# Designing a minibinder against a CopY family regulator

A lone isoleucine sits among threonines and charged residues at this largely helical site. The target is a CopY family transcriptional regulator from Actinomycetes, possibly just one domain of it.

Target sequence: MRGFGDLEAEIMDRFWSWDRPATVREVVDDLQRDRAVAYTTVTTVADILHTKGWLRRDKVGRAWVYRPSCTREEYTARLMHRALETTPDRAGALLHFVDRISGAEASALLAALEHARSRATG

Starting minibinder, 67 residues: EEYEDAEDALYEFLEKFDEYMANGDIEAAEELVKYMRDVLKESGDEEMYEIFKRFLEEVGMERFLAQ

A model of the two together, with the target as the first chain:
């Protein structure tokens, strides 16, 4: 799994930030405040995102209303895991990763690992 | 053009189609539609082909689906 392209990211960012169901028209209106973008292109990319399972949708009247299938953090975690799968030496990659993260990130990671260990012993 | 999968093909199509239409090059856009139709049909990816069909309906070019 590779990361989102520019337009995919812009679309998902809005659905994640708005934290409510929204239409493609709403996304297009917001994007067009900053740049030219075709309604049909945004609709098509939303359809692709839905087919890939990143968006859910329901028909409300004559319009599709979309919402994300997962959180921004769940998406990020999938990217991190996929990146780790690209190497035959995952332990080595993790060592290099830990060497480069901030102290705050390291503390969060330690807490997350302790939580996961507690579940595994249960 | 060679594509990794139907999704990559559809993204490249959208970018080039919008460029041609913005430049007023309708004939190039129509030729691209015919080419991409064949690429997506041969891919066997029914979901991407359905998305492509809906796009053509939205832009008024569904006539190219009948070959």
């Amino acid at each position: 799994m590779r990361g989102f392209g520019d337009l995919e990211a812009e679309i998902m960012d809005r659905f994640w930030s708005w934290d409510r169901p929204a239409t493609v028209r709403e996304v297009v209106d917001d994007l067009q405040r900053d740049r030219a973008v075709a309604y049909t292109t945004v609709t098509t990319v939303a359809d692709i995102l839905h087919t890939k399972g990143w968006l859910r949708r329901d028909k409300v009247g004559r319009a599709w209303v979309y919402r994300p299938s997962c959180t921004r953090e769940e998406y990020t975690a999938r990217l991190m895991h996929r990146a780790l799968e690209t190497t035959p030496d995952r332990a080595g990659a993790l060592l290099h990763f830990v060497d480069r993260i901030s102290g705050a990130e390291a503390s969060a990671l330690l807490a997350a690992l302790e939580h996961a260990r507690s579940r595994a012993t249960g | 053009e060679e594509y990794e999968d139907a999704e990559d093909a559809l993204y490249e199509f959208l970018e080039k189609f919008d460029e041609y239409m913005a430049n007023g090059d309708i004939e190039a856009a129509e030729e691209l539609v015919k080419y991409m139709r064949d690429v997506l049909k041969e891919s066997g990816d029914e979901e991407m082909y359905e998305i492509f069909k809906r796009f053509l309906e939205e832009v008024g070019m569904e006539r190219f689906l009948a070959q």

All structures and outcomes here are computed, and none has been measured. The binder's first and third helices face the target's I48 and its neighbors. Every mutation is in the binder, and each mutant is built on and compared with the working design, the best so far.

## 1. I51V/F55N

Q: The binder's I51 rests against target D47 and I48, and its F55 against target T40. What does I51V/F55N do?

A: It is a far poorer predicted binder, with no reliable placement on the target. Both mutations remove nonpolar surface, which probably matters, but their effects cannot be separated.

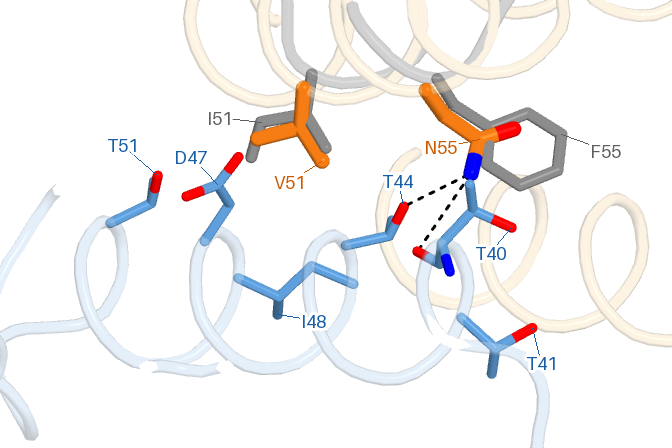
I51V/F55N near target T40, D47 and I48, with old side chains in gray, new ones in orange and target residues in blue. Throughout, dashed lines are the polar contacts of just the one model drawn; only those that persist from model to model count as bonds in the text.

## 2. R54I

Q: The binder's R54 forms a salt bridge with target D47. How does R54I fare?

A: It is predicted to destabilize the complex greatly, and no trustworthy pose emerges. Isoleucine cannot pair with a carboxylate, so the lost salt bridge is the likely cause.

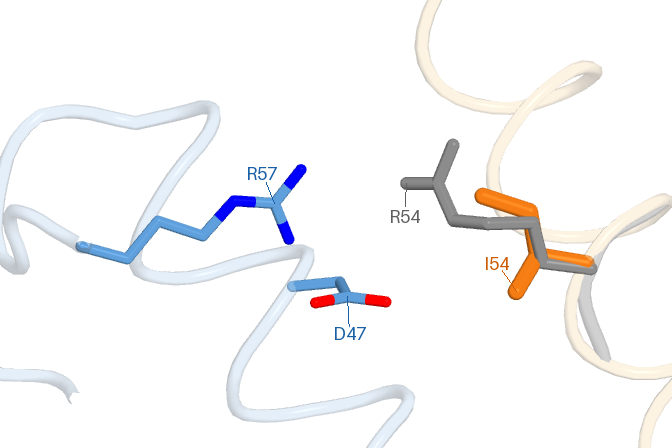
R54I with target D47 and R57.

## 3. L10E

Q: The binder's L10 lies against target I48. What happens with L10E?

A: The predicted effect is strongly negative, leaving the binding pose uncertain. A charged group is probably costly to bury beside the hydrocarbon side chain of I48.

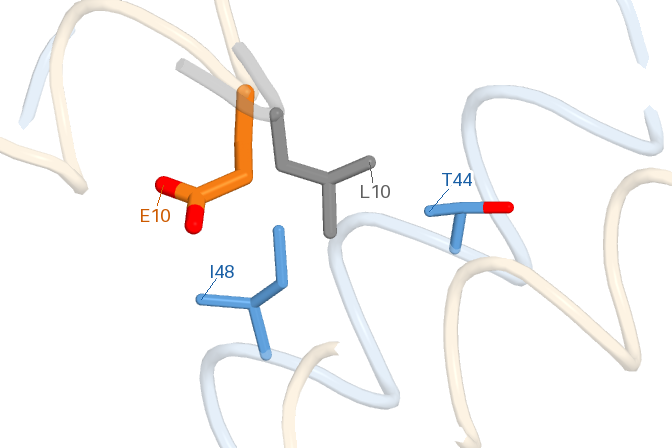
L10E laid onto the earlier design's pose, near target T44 and I48.

## 4. E47T

Q: The binder's E47 touches target T51. What comes of E47T?

A: This mutant is a better predicted binder and becomes the working design. The new threonine still touches T51, so the contacts do not explain the gain. Shedding a negative charge in the vicinity of target D47 may help.

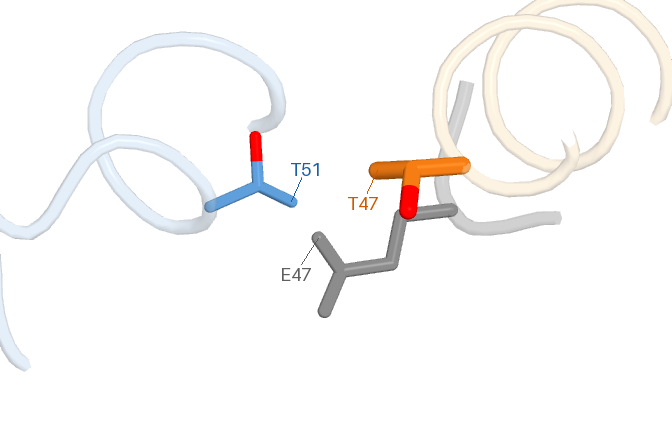
E47T beside target T51.

## 5. D8E

Q: The binder's D8 makes a salt bridge with R2, in a target loop. What does the longer side chain of D8E do?

A: The predicted effect is about neutral, and the working design keeps D8. The glutamate has no lasting contact with the target, suggesting that this salt bridge contributes little.

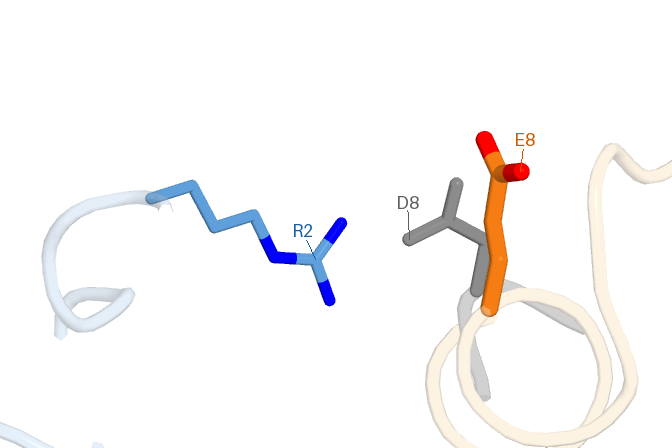
D8E near target R2.

## 6. I51K

Q: The binder's I51 sits against target D47 and I48. How does I51K compare?

A: It is a poorer predicted binder. The lysine forms a salt bridge with D47, touches I48 and hydrogen-bonds to target T51, while binder D18 settles against target T41. However, binder E7 loses target I48, and binder T47 loses target T51. The new polar bonds apparently cannot make up for the disturbed fit.

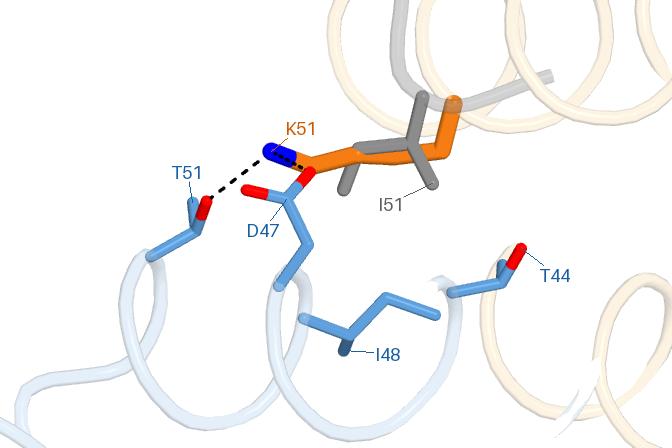
I51K among target T44, D47, I48 and T51.

## 7. Y11R

Q: The binder's Y11 hydrogen-bonds to target E8 and nestles against E8, V45 and I48. What follows from Y11R?

A: The mutation is predicted to destabilize the complex severely, with no dependable pose. Arginine could in principle pair with E8, but it probably cannot replace the ring's cover over V45 and I48.

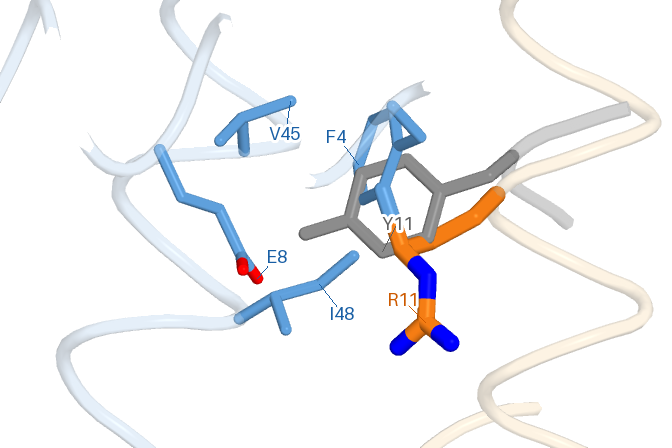
Y11R with target F4, E8, V45 and I48.

## 8. I26E/E58M

Q: The binder's I26, in its second helix, has no persistent target contact, and its E58 only grazes target T40. What does I26E/E58M bring?

A: The pair is predicted to stabilize the complex and joins E47T in the working design. E26 stays clear of the target, while M58 lies across target T40 and T43. Methionine plausibly suits the methyl groups of these threonines, though neither mutation is tested alone.

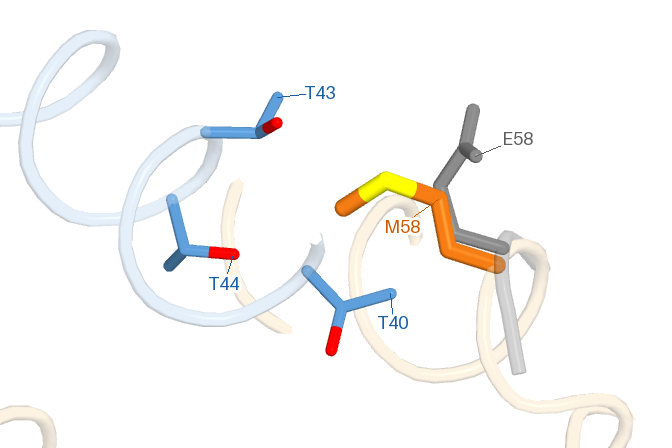
E58M beside target T40, T43 and T44.

## 9. L10K/M58L

Q: The binder's L10 meets target I48, and its M58 spans target T40 and T43. How does L10K/M58L turn out?

A: It is a much poorer predicted binder and cannot be placed with confidence. As with L10E, a charge beside I48 is a likely cause, although the leucine at 58 may also contribute.

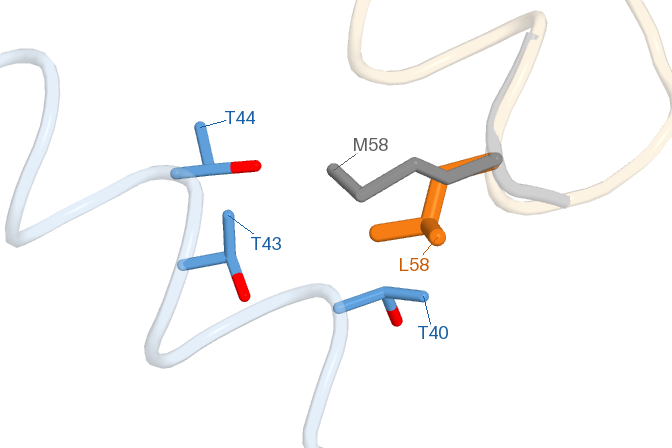
M58L laid onto the earlier design's pose, near target T40, T43 and T44.

## 10. E7Q/L14H

Q: The binder's E7 touches target I48 and forms a salt bridge with K52, while lying near the like-charged target E8. Binder L14 rests on target T44. What does E7Q/L14H do?

A: The predicted effect is heavily negative, and the pose is unresolved. Glutamine would relieve repulsion from E8 but forfeit the salt bridge, and histidine brings a polar ring to T44. Either change could be responsible.

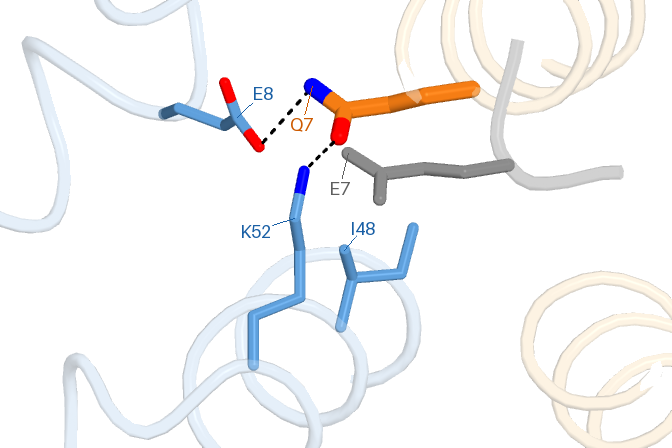
E7Q near target E8, I48 and K52.

## 11. T47V/F55R

Q: The binder's T47 contacts target T51, and its F55 contacts target T40. What is the result of T47V/F55R?

A: This mutant is predicted to destabilize the complex. Valine keeps the T51 contact, and arginine reaches T40 while adding a hydrogen bond to target T41. Losing the aromatic ring may outweigh that bond, but the valine's share is unknown.

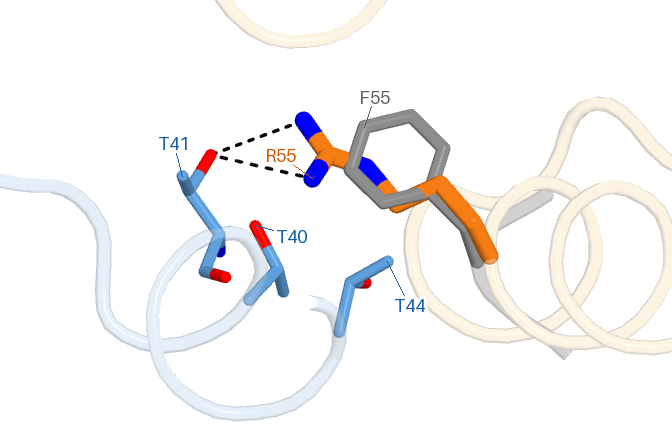
F55R with target T40, T41 and T44.

## 12. E2H

Q: The binder's E2 sits in a loop and makes no sustained target contact. How does E2H fare?

A: Predicted binding is essentially unchanged, and the working design retains E2. Histidine does not engage the target either, which probably explains the indifference.

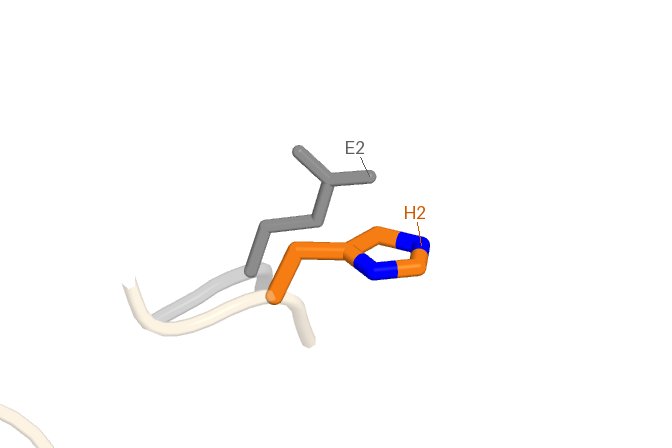
E2H, with no target residue close enough to be drawn.

## 13. F55I

Q: The binder's F55 leans on target T40. What happens with F55I alone?

A: It is a far poorer predicted binder. Isoleucine contacts target T44 instead, and binder V59 also loses T40. Binder Y11 leaves target V45 and, along with binder L14, meets target F4. The interface seems to shift without the ring, so nonpolar character alone appears insufficient here.

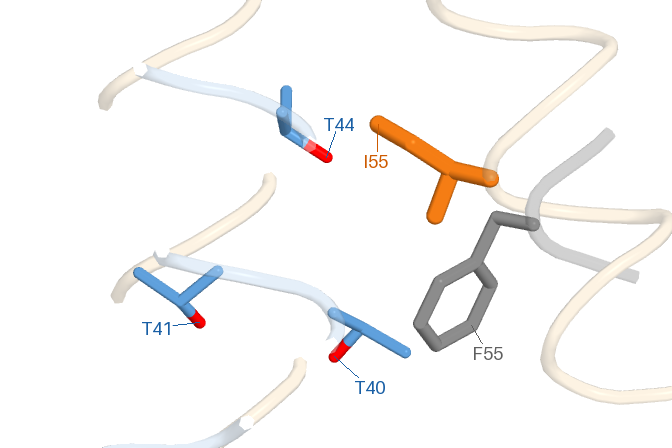
F55I near target T40, T41 and T44.

## 14. L14V/F55L

Q: The binder's L14 lies on target T44, and its F55 on target T40. What comes of L14V/F55L?

A: The predicted effect is strongly negative. V14 touches both threonines, but L55 only brushes T44. Binder L10, Y11 and D18 pick up target T44, F4 and A38, respectively, while binder E7, Y11 and V59 lose their packing against target K52, E8 and T40. The resemblance to F55I suggests that the missing ring matters, though L14V may add to the cost.

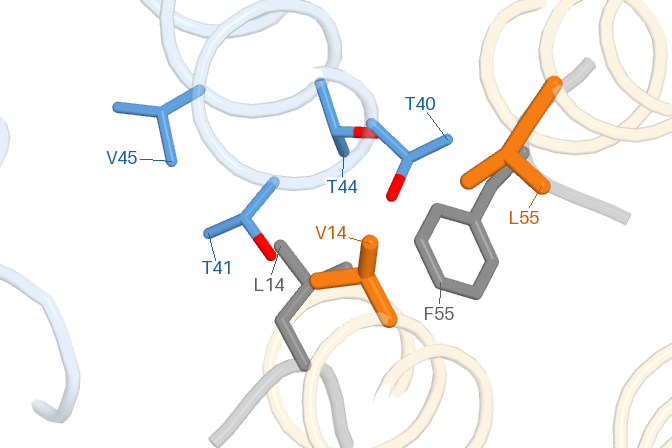
L14V/F55L among target T40, T41, T44 and V45.

## 15. I51Y

Q: The binder's I51 contacts target D47 and I48. What does the larger side chain of I51Y do?

A: It is predicted to destabilize the complex. Tyrosine keeps those contacts and hydrogen-bonds to target T51 and the backbone of D47. Yet binder E7 and L10 lose target I48, and E7 no longer packs against target K52. As with I51K, a longer side chain seems to gain local bonds at the first helix's expense.

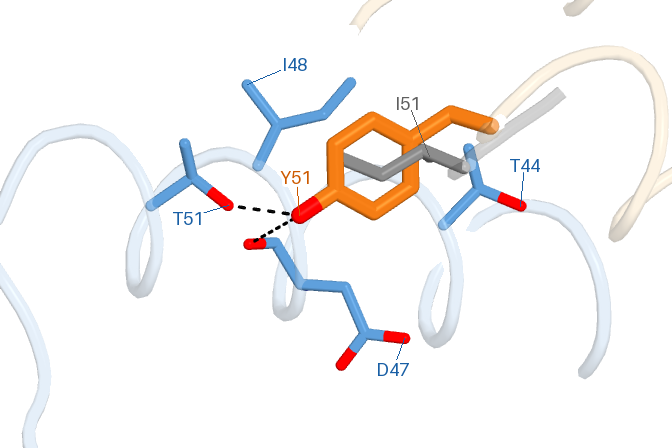
I51Y with target T44, D47, I48 and T51.

## 16. Y11K

Q: The binder's Y11 covers target V45 and I48 and hydrogen-bonds to target E8. How does Y11K compare?

A: The mutant is a poorer predicted binder. Lysine forms a salt bridge with E8 and touches target F4 and I48, but misses V45 and approaches the positive target K52. Binder L14 gains F4, while binder M48 loses I48. Together with Y11R, this suggests that charge pairing is no substitute for the ring's fit.

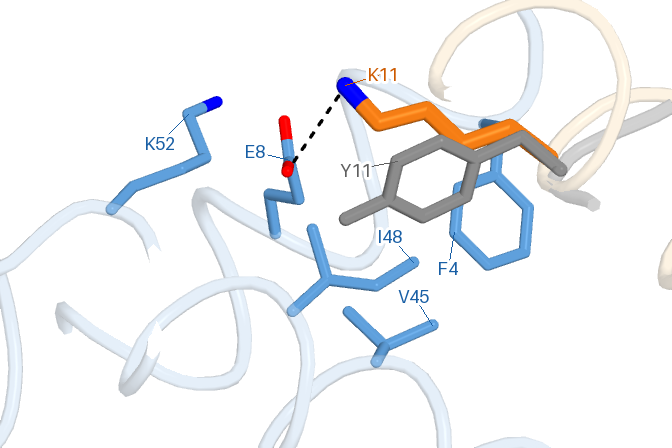
Y11K among target F4, E8, V45, I48 and K52.

## 17. M48Q/M58N

Q: The binder's M48 rests against target I48, and its M58 against target T40 and T43. What follows from M48Q/M58N?

A: The pair is predicted to destabilize the complex greatly. Q48 only skims target I48 and T51, and N58 keeps T40 but loses T43. Polar amides probably cover these surfaces less well than methionines, though the cost cannot be divided between them.

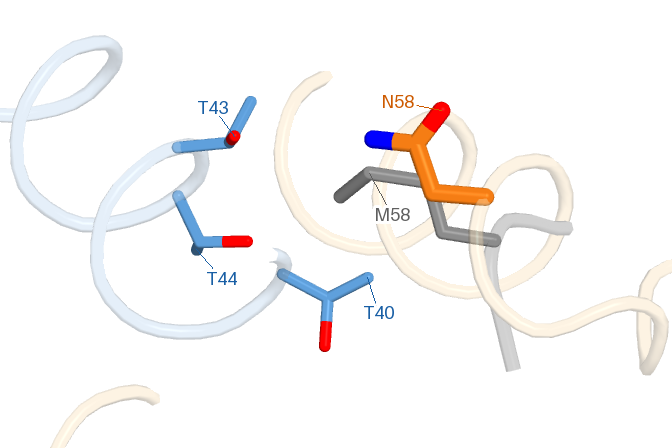
M58N near target T40, T43 and T44.

## 18. L10R/I51V

Q: The binder's L10 and I51 both touch target I48, and I51 also meets target D47. What does L10R/I51V do?

A: The predicted effect is severely negative, with no credible pose. Arginine again puts a charge beside I48, a likely cause given L10E. Valine may loosen the packing further, but I51V is never tested alone.

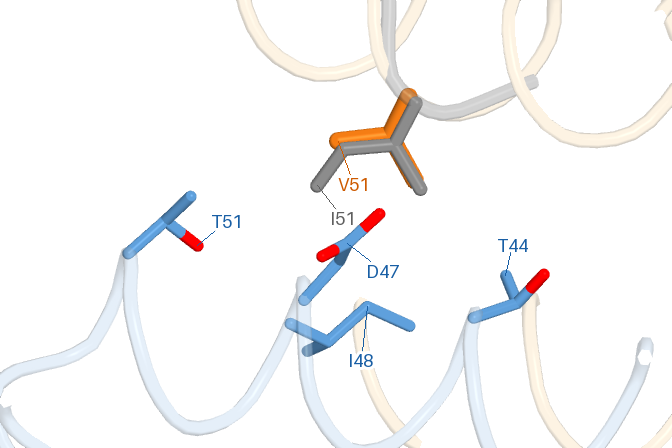
I51V laid onto the earlier design's pose, near target T44, D47, I48 and T51.

## The resulting design

The best design overall carries I26E/E47T/E58M. It is a better predicted binder than the start, and its interface is modelled with confidence.

Final sequence: EEYEDAEDALYEFLEKFDEYMANGDEEAAEELVKYMRDVLKESGDETMYEIFKRFLEMVGMERFLAQ

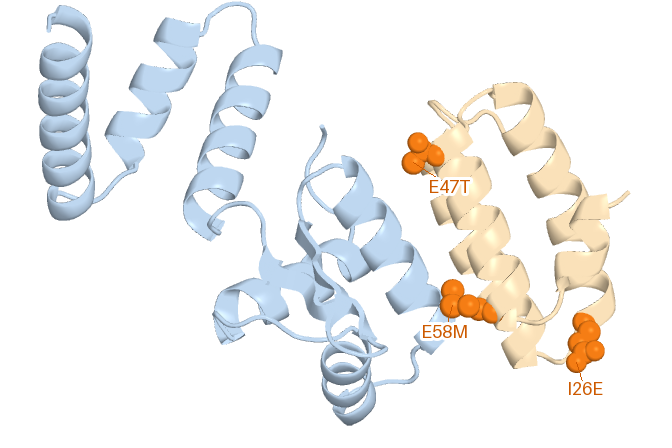
The whole final complex, with the target in pale blue, the binder in pale orange and the side chains that differ from the start as orange spheres.

## What this target wants from a binder

The predictions favor close nonpolar packing around target I48, supplied by binder L10, Y11, M48 and I51. Position 11 does best with tyrosine, which also hydrogen-bonds to target E8, and position 51 with compact isoleucine.

Along the target's threonines, they favor an aromatic F55 against T40 and a small, uncharged T47 against T51. Binder L14 on T44 and M58 across T40 and T43 belong to the preferred design too, although their evidence, like that for M48, comes from paired mutations.

Among charged contacts, the predictions support keeping binder R54 opposite target D47 and, less certainly, binder E7 opposite target K52. Binder positions 2 and 8 tolerate the changes tried.

They disfavor a charge at binder position 10, a basic residue at 11, a longer side chain at 51 and loss of the ring at 55. In these models, a new hydrogen bond or salt bridge does not pay for disturbed packing.